# Nanobody substitutions against a bacterial ATP-cone domain-containing protein

Target, a bacterial ATP-cone domain-containing protein: MDQGVQVKKRDDGTLQPFDRNKVYNSLTAAGVMSNEAECLTVLMEHWVTRNAQSQVVKSSDIRGILIELLKILNPQVATVFESYKKP

Starting nanobody, numbered sequentially along the chain: QVQLVESGGGLVQAGGSLRLSCAASGFTISDSFNHWYRQAPGKEREWVAAIISDDGRTHYADSVKGRFTISRDNAKNTVYLQMNSLKPEDTAVYYCNVFIFRGPRLSAAYWGQGTQVTVSA

Predicted starting complex, target first:
């Protein structure tokens, strides 16, 4: 999606382009195997495209959906993912 | 009330084919993001394939690409997994899983009970 759905950052409200690699890397860092992480990243690309409000989504909403999906698929991984915080 | 029922498993020789079915009741399969997973004894469950409800695009684990095909029949409210060129390593219980979104929210998710596939050498 090169047309720029923007992600509104929770910390400072700034907008950054949606970056699927950040989703993918956060999933693999939490222990999701690569092919499943790709599948969930594709799911989030669809979700973002369908649910952007004037081309904007909140980063907190993206994180919330990922946590919900992981709780269903692998609760241990979900716990690791929930504990991850950026400085 | 809501159910996913897998069927079509069985014993097959290596090189053979099986078609798995995941019949949904209590909701409309076309509104969901559909997956197949499998779990061999003593191993963690692994993702196999997915079909995206909106555009019908399919995704596969590297271990099954070119051999397995996921598809959906909306009239029968059923997702299929066609498995060709089966190997003993494909032996597992196969589960279907669905995610259902209502707008931005994940409104429901379900797992089936599983169907056994056994591939003999």
């Amino acid at each position: 999606m090169d047309q720029g759905v923007q992600v509104k950052k929770r910390d400072d409200g700034t907008l950054q382009p949606f970056d699927r690699n950040k989703v993918y890397n956060s999933l693999t860092a939490a222990g999701v195997m690569s092919n499943e992480a790709e599948c969930l990243t594709v799911l989030m690309e669809h979700w973002v495209t369908r649910n952007a409000q004037s081309q904007v989504v909140k980063s907190s909403d993206i994180r919330g959906i990922l946590i919900e999906l992981l709780k269903i698929l692998n609760p241990q991984v979900a716990t690791v993912f929930e504990s991850y915080k950026k400085p | 009330q809501v159910q996913l029922v897998e069927s079509g498993g069985g014993l097959v020789q290596a090189g053979g084919s099986l078609r798995l079915s995941c019949a949904a009741s209590g909701f409309t399969i076309s509104d969901s993001f559909n997956h197949w997973y499998r779990q061999a004894p003593g191993k963690e469950r692994e993702w196999v394939a997915a079909i995206i409800s909106d555009d019908g695009r399919t995704h596969y684990a590297d271990s099954v690409k070119g051999r397995f095909t996921i598809s959906r029949d909306n009239a029968k409210n059923t997702v299929y997994l066609q498995m060709n060129s089966l190997k003993p390593e494909d032996t597992a219980v196969y589960y279907c899983n669905v995610f259902i979104f209502r707008g931005p929210r994940l409104s429901a998710a379900y797992w089936g009970q599983g169907t056994q596939v056994t591939v003999s050498a």

All structures and effects on binding described here were computed, not measured.

## The CDR2 turn and the hydrophobic face of CDR3

The first candidate carried p.Asp54Gly and p.Asp55Gly and was predicted to bind about as tightly as its parent, the starting nanobody, which was retained. Both CDR2 aspartates had only brushed target His46, with Asp54 also near target Arg50. The glycines made no lasting contact, so little appeared to be lost.

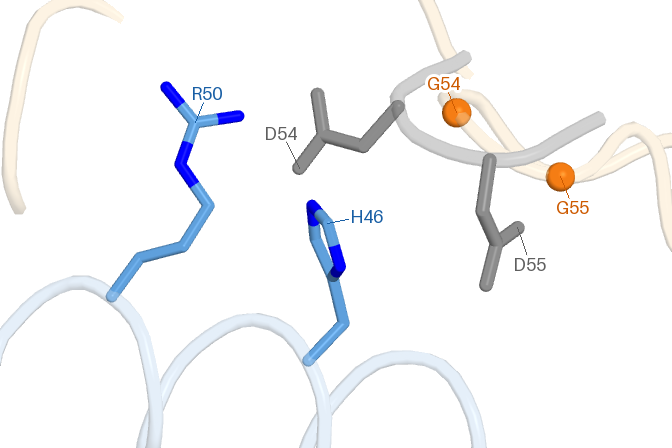
Substitutions p.Asp54Gly and p.Asp55Gly near target His46 and Arg50, with old side chains gray, new ones orange and target residues blue. Here and below, any dashes link polar atoms that lie close in one sampled model; some don't hold up in repeat predictions, and the text doesn't count them.

Combining p.Phe101Lys with p.Leu106Ile in CDR3 was predicted to be harmful. Phe101 had rested against target Leu43, Trp47 and Ile65, a nonpolar patch that the charged lysine largely vacated. Ile106 kept the leucine's contact with target Leu69 but not with Glu68. Either change could have contributed, and neither was kept.

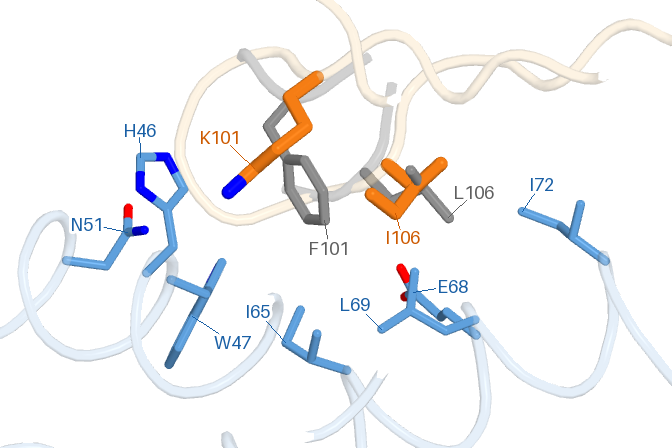
Substitutions p.Phe101Lys and p.Leu106Ile with target Trp47, Ile65, Glu68 and Leu69.

The candidate with p.Ala50Val and p.Phe99Leu was a better predicted binder and became the parent. Position 50, in CDR2, remained marginal to the interface. Leu99 touched target Ile72 but gave up the phenylalanine's contacts with Leu69 and Leu73, while binder Phe33 reached target His46 and binder Leu106 shifted from target Leu69 to Ile72. These contacts did not clearly explain the gain.

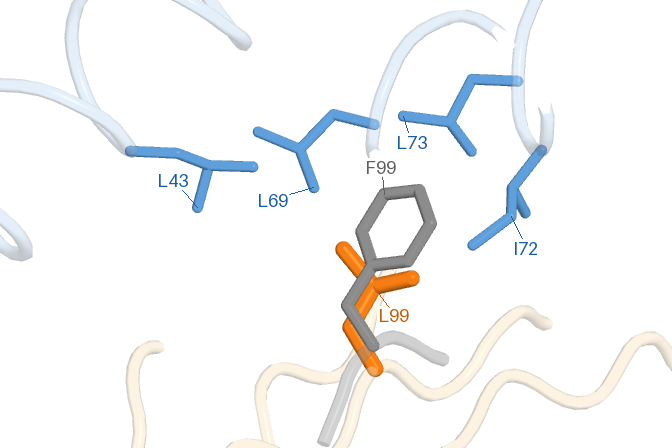
Substitution p.Phe99Leu among target Leu43, Leu69, Ile72 and Leu73.

A predicted loss followed p.Phe33Tyr and p.Phe101Asp, and the parent stood. In CDR1, Tyr33 kept the ring's packing against target Leu43 and His46 and added a hydrogen bond to His46. Asp101, however, left target Trp47 and Ile65, and binder Pro104 lost its packing. A short, charged side chain probably suited that nonpolar surface poorly.

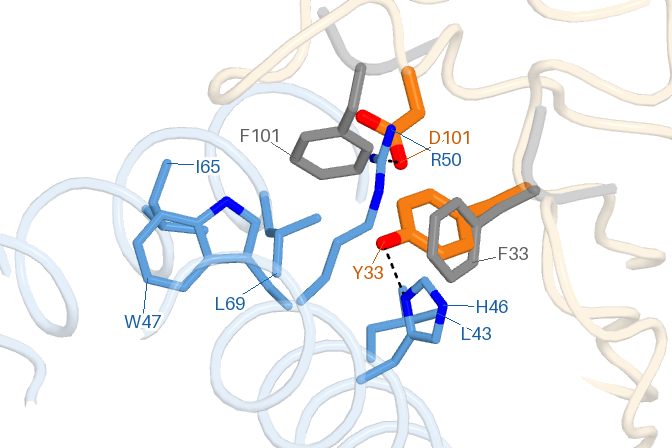
Substitutions p.Phe33Tyr and p.Phe101Asp with target Leu43, His46, Trp47 and Ile65.

With p.Arg57Lys and p.Phe101Gly, the nanobody was predicted to bind far more weakly, and both were discarded. CDR2 position 57 lost only a glancing contact with target His46, whereas Gly101 had no side chain to cover target Trp47 and Ile65. The loop apparently rearranged: binder Gly103 formed backbone hydrogen bonds, but Pro104 lost its contacts and Arg102 approached the like-charged target Arg50.

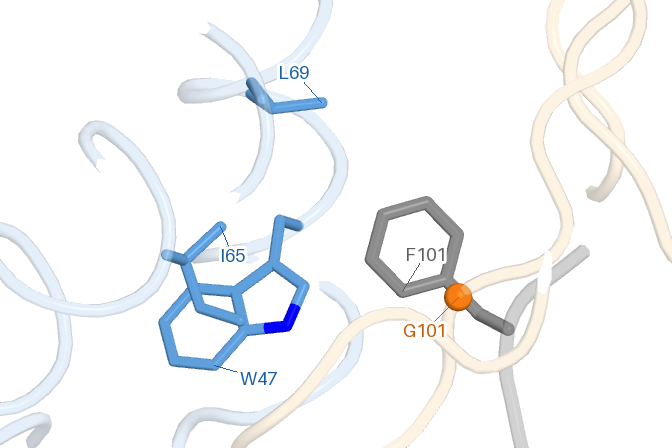
Substitution p.Phe101Gly beside target Trp47, Ile65 and Leu69.

## The rim around target Val42, His46 and Asn51

Substitutions p.His59Ala and p.Gly103Thr gave a poorer predicted binder that was not retained. Alanine removed the CDR2 histidine's packing against target Val42. Thr103 hydrogen-bonded to target Asn51 and leaned on it, but neighboring Pro104 no longer packed against target Trp47 or Asn51. The new contacts may not have repaid those lost.

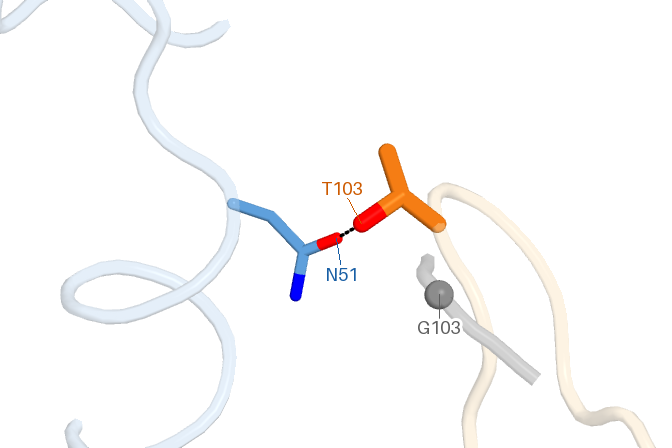
Substitution p.Gly103Thr beside target Asn51.

Together, p.Ser53Trp and p.Arg57Tyr were predicted to be harmless but no improvement, leaving the parent in place. Trp53, in CDR2, found no stable partner despite its size. Tyr57 lay against target Val42 and His46 more fully than arginine had, while binder Phe101 slipped off target Ile65, possibly offsetting this.

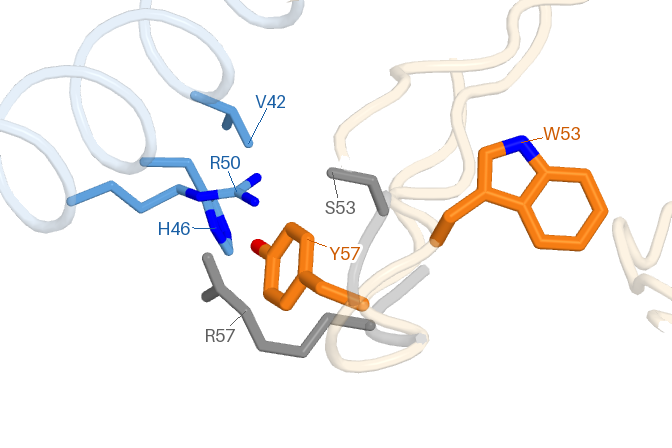
Substitutions p.Ser53Trp and p.Arg57Tyr near target Val42, His46 and Arg50.

The pair p.Arg57Ile and p.Leu106Asn was predicted to weaken binding and was dropped. Ile57 made no sustained contact. Leu106 had covered target Glu68 and Ile72, whereas the polar asparagine merely grazed Glu68, and binder Pro104 lost its backbone hydrogen bond to target Trp47. Position 106 seemed to need a nonpolar side chain.

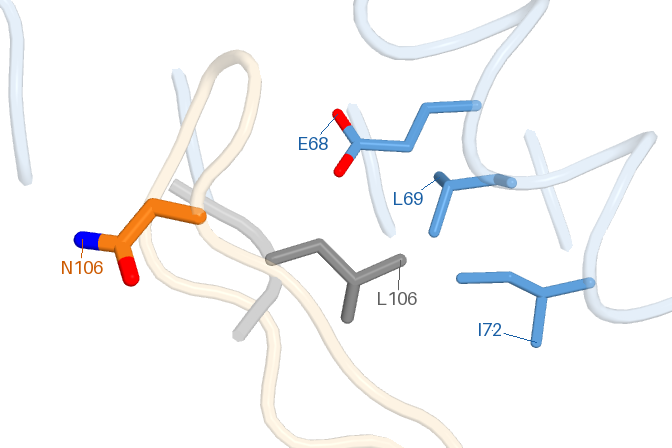
Substitution p.Leu106Asn with target Glu68, Leu69 and Ile72.

Introducing p.Asp55Phe and p.Gly103Ala produced a predicted loss, so the parent was unchanged. Phe55 did not engage the target, and Ala103 took over the packing against target Asn51 from binder Pro104. Binder Arg105 gained a salt bridge to target Glu68, so the contacts offered no clear explanation, although an exposed phenylalanine may have been unfavorable.

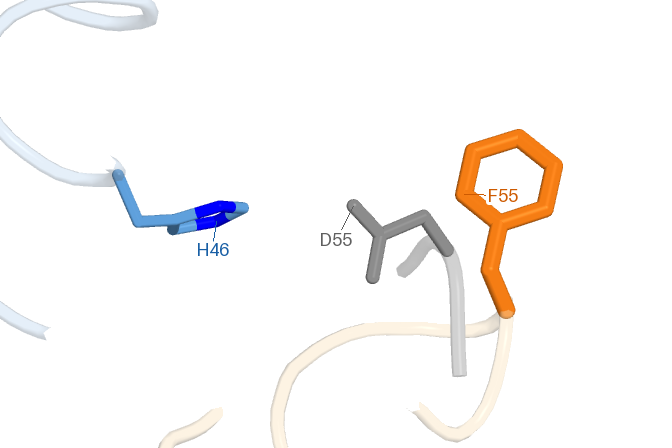
Substitution p.Asp55Phe near target His46.

Predicted binding was essentially unchanged by p.Ser53Glu with the reversion p.Leu99Phe, and the parent was kept. Unlike serine, Glu53 packed against target His46 and formed a salt bridge with Arg50. Phe99 regained target Leu69 and Leu73, while binder Leu106 moved off target Ile72. A more extensive interface was thus not necessarily a better one.

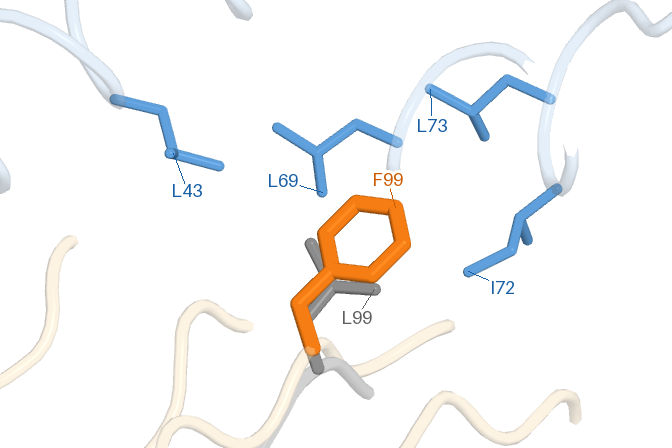
Substitution p.Leu99Phe among target Leu43, Leu69, Ile72 and Leu73.

The candidate carrying p.His59Val and p.Pro104Trp was predicted to bind more weakly and was set aside. Val59 still touched target Val42. Trp104 kept the packing against target Trp47 and Asn51 and extended to Val57 and Asp61, but the backbone hydrogen bond to Trp47 disappeared. Proline's rigid ring may have helped position the loop for that bond.

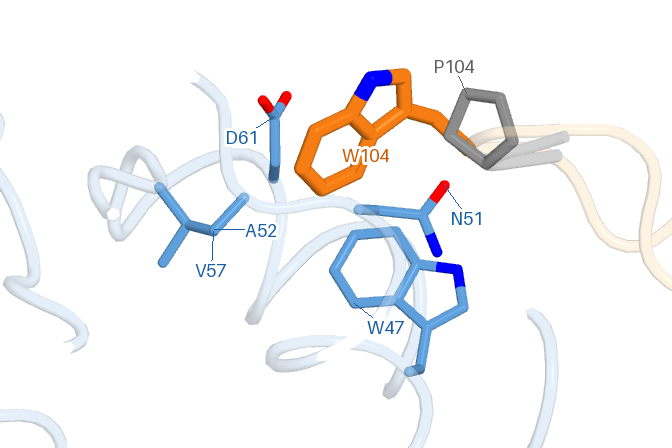
Substitution p.Pro104Trp with target Trp47, Asn51, Val57 and Asp61.

## CDR1, the CDR2 strand and the flanks of CDR3

Pairing p.Phe33Tyr with p.Arg57Gly was predicted to be helpful, and this candidate became the parent. Tyr33 again added a hydrogen bond to target His46 while preserving the packing against Leu43 and His46, and Gly57 gave up only a faint contact. The tyrosine's share was not isolated, but the result suggested that Asp101 had caused the earlier loss involving Tyr33.

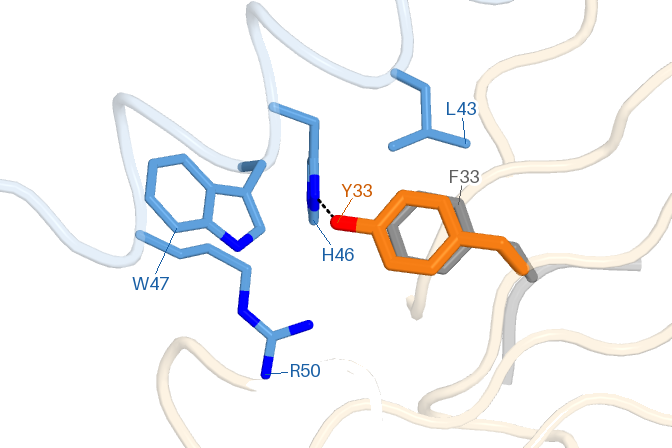
Substitution p.Phe33Tyr with target Leu43, His46, Trp47 and Arg50.

Adding p.His59Met and p.Gly103Ser gave a predicted gain, and both were carried forward. Histidine had reached only target Val42, whereas the flexible methionine also lay along Glu38 and Cys39. Ser103 hydrogen-bonded to target Asn51. Binder Pro104 lost its packing against target Trp47 but kept Asn51, which it had lost beside threonine or alanine. Either substitution could have helped.

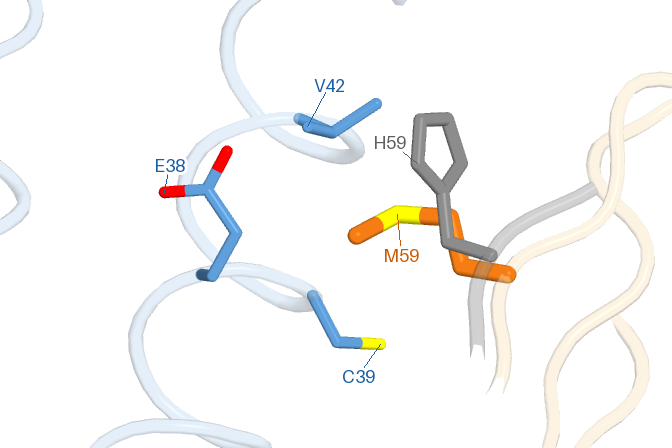
Substitution p.His59Met with target Glu38, Cys39 and Val42.

Substitutions p.Leu99Tyr and p.Phe101Met made a much poorer predicted binder and were rejected. Tyr99 exchanged target Ile72 for Leu43, Leu69 and Leu73, and Met101 still touched target Trp47 and Ile65, adding Leu69. Farther away, binder Asp31 lost a salt bridge to target Arg50, and framework Ala61 and Asp62 left target Asn35. Local packing did not explain so large a loss, but a hydroxyl among leucines or a shifted binding orientation might have.

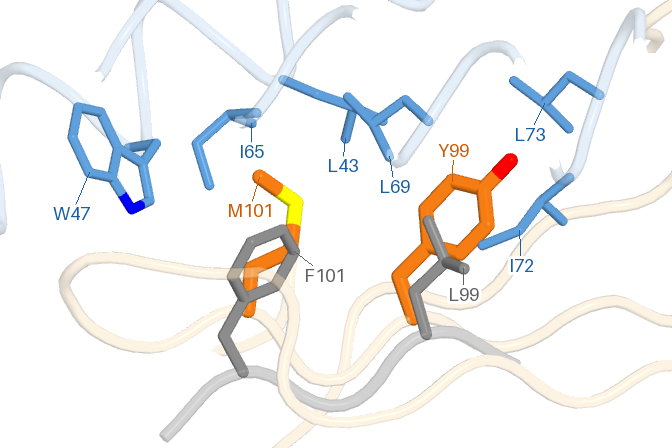
Substitutions p.Leu99Tyr and p.Phe101Met with target Leu43, Trp47, Ile65, Leu69, Ile72 and Leu73.

The combination of p.Tyr33Thr and the reversion p.Met59His was predicted to be harmful, and the parent remained. Thr33 hardly reached target Leu43 and lost both packing and hydrogen bonding to His46. His59 withdrew from target Glu38 and Cys39, keeping Val42. The result was consistent with both sites favoring side chains able to span the helix surface.

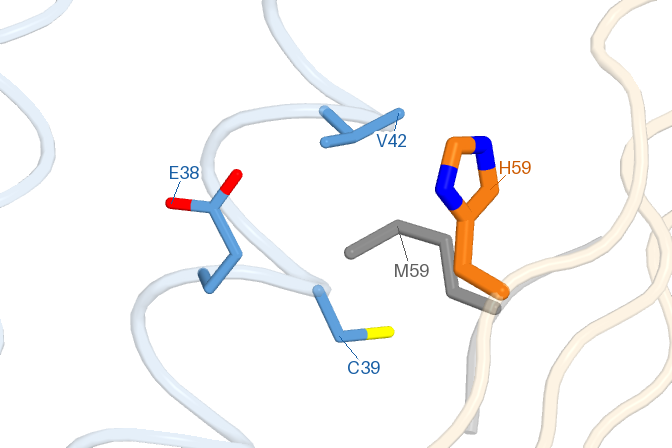
Substitution p.Met59His with target Glu38, Cys39 and Val42.

Weaker binding was predicted for p.Asp31Ser with p.Ala109Asp, and neither was adopted. In CDR1, Ser31 lost the salt bridge to target Arg50, although binder Asp54 formed one instead. Asp109 still touched target Ile72, placing a charge against a nonpolar side chain, which was probably unfavorable. Framework Trp111 also lost its hydrogen bond to the backbone of target Ile72.

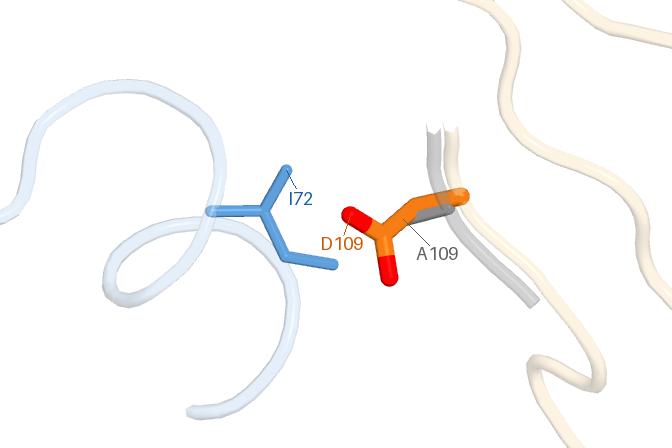
Substitution p.Ala109Asp beside target Ile72.

## The resulting complex

The best design carried p.Phe33Tyr, p.Ala50Val, p.Arg57Gly, p.His59Met, p.Phe99Leu and p.Gly103Ser. It was a far better predicted binder than the starting nanobody, and its interface was modelled with confidence.

Its sequence was: QVQLVESGGGLVQAGGSLRLSCAASGFTISDSYNHWYRQAPGKEREWVAVIISDDGGTMYADSVKGRFTISRDNAKNTVYLQMNSLKPEDTAVYYCNVLIFRSPRLSAAYWGQGTQVTVSA

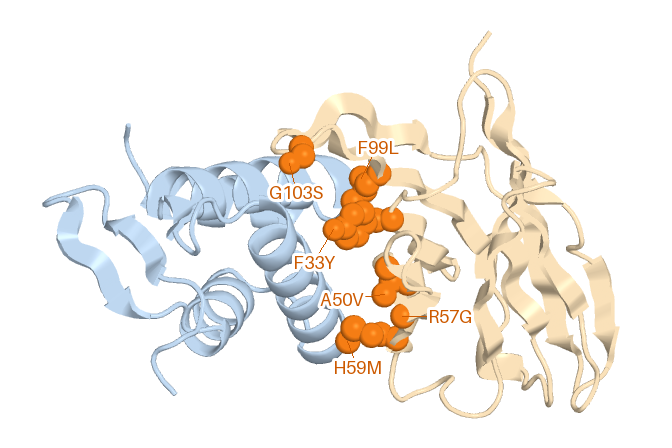
The final complex, with the target pale blue, the binder pale orange and side chains that differ from the start as orange spheres.

## What the predictions favored at this target

Because substitutions came in pairs, preferences at single positions were inferred. The predictions favored nonpolar cover for the target's hydrophobic helical surface: binder Phe101 against target Trp47 and Ile65, and binder Leu99, Leu106 and Ala109 around target Ile72. Every candidate replacing Phe101 was a predicted loss, whereas phenylalanine appeared tolerable at 99. The untested framework residues Tyr37, Trp47 and Trp111 extended the interface over target Asn35, Glu36, Cys39 and Leu73.

Along the target helix from Glu38 to Asn51, the predictions favored methionine at binder position 59, tyrosine at 33 to pack against and hydrogen-bond with target His46, and an acidic residue near target Arg50. A small polar Ser103 suited target Asn51, beside a Pro104 that kept its backbone bond to target Trp47.

Added bulk at binder positions 53, 55 and 104 brought no predicted benefit. The predictions argued against charge at 101 or 109, a polar residue at 106, tyrosine at 99 together with methionine at 101, and small side chains at 33, 59 or 101.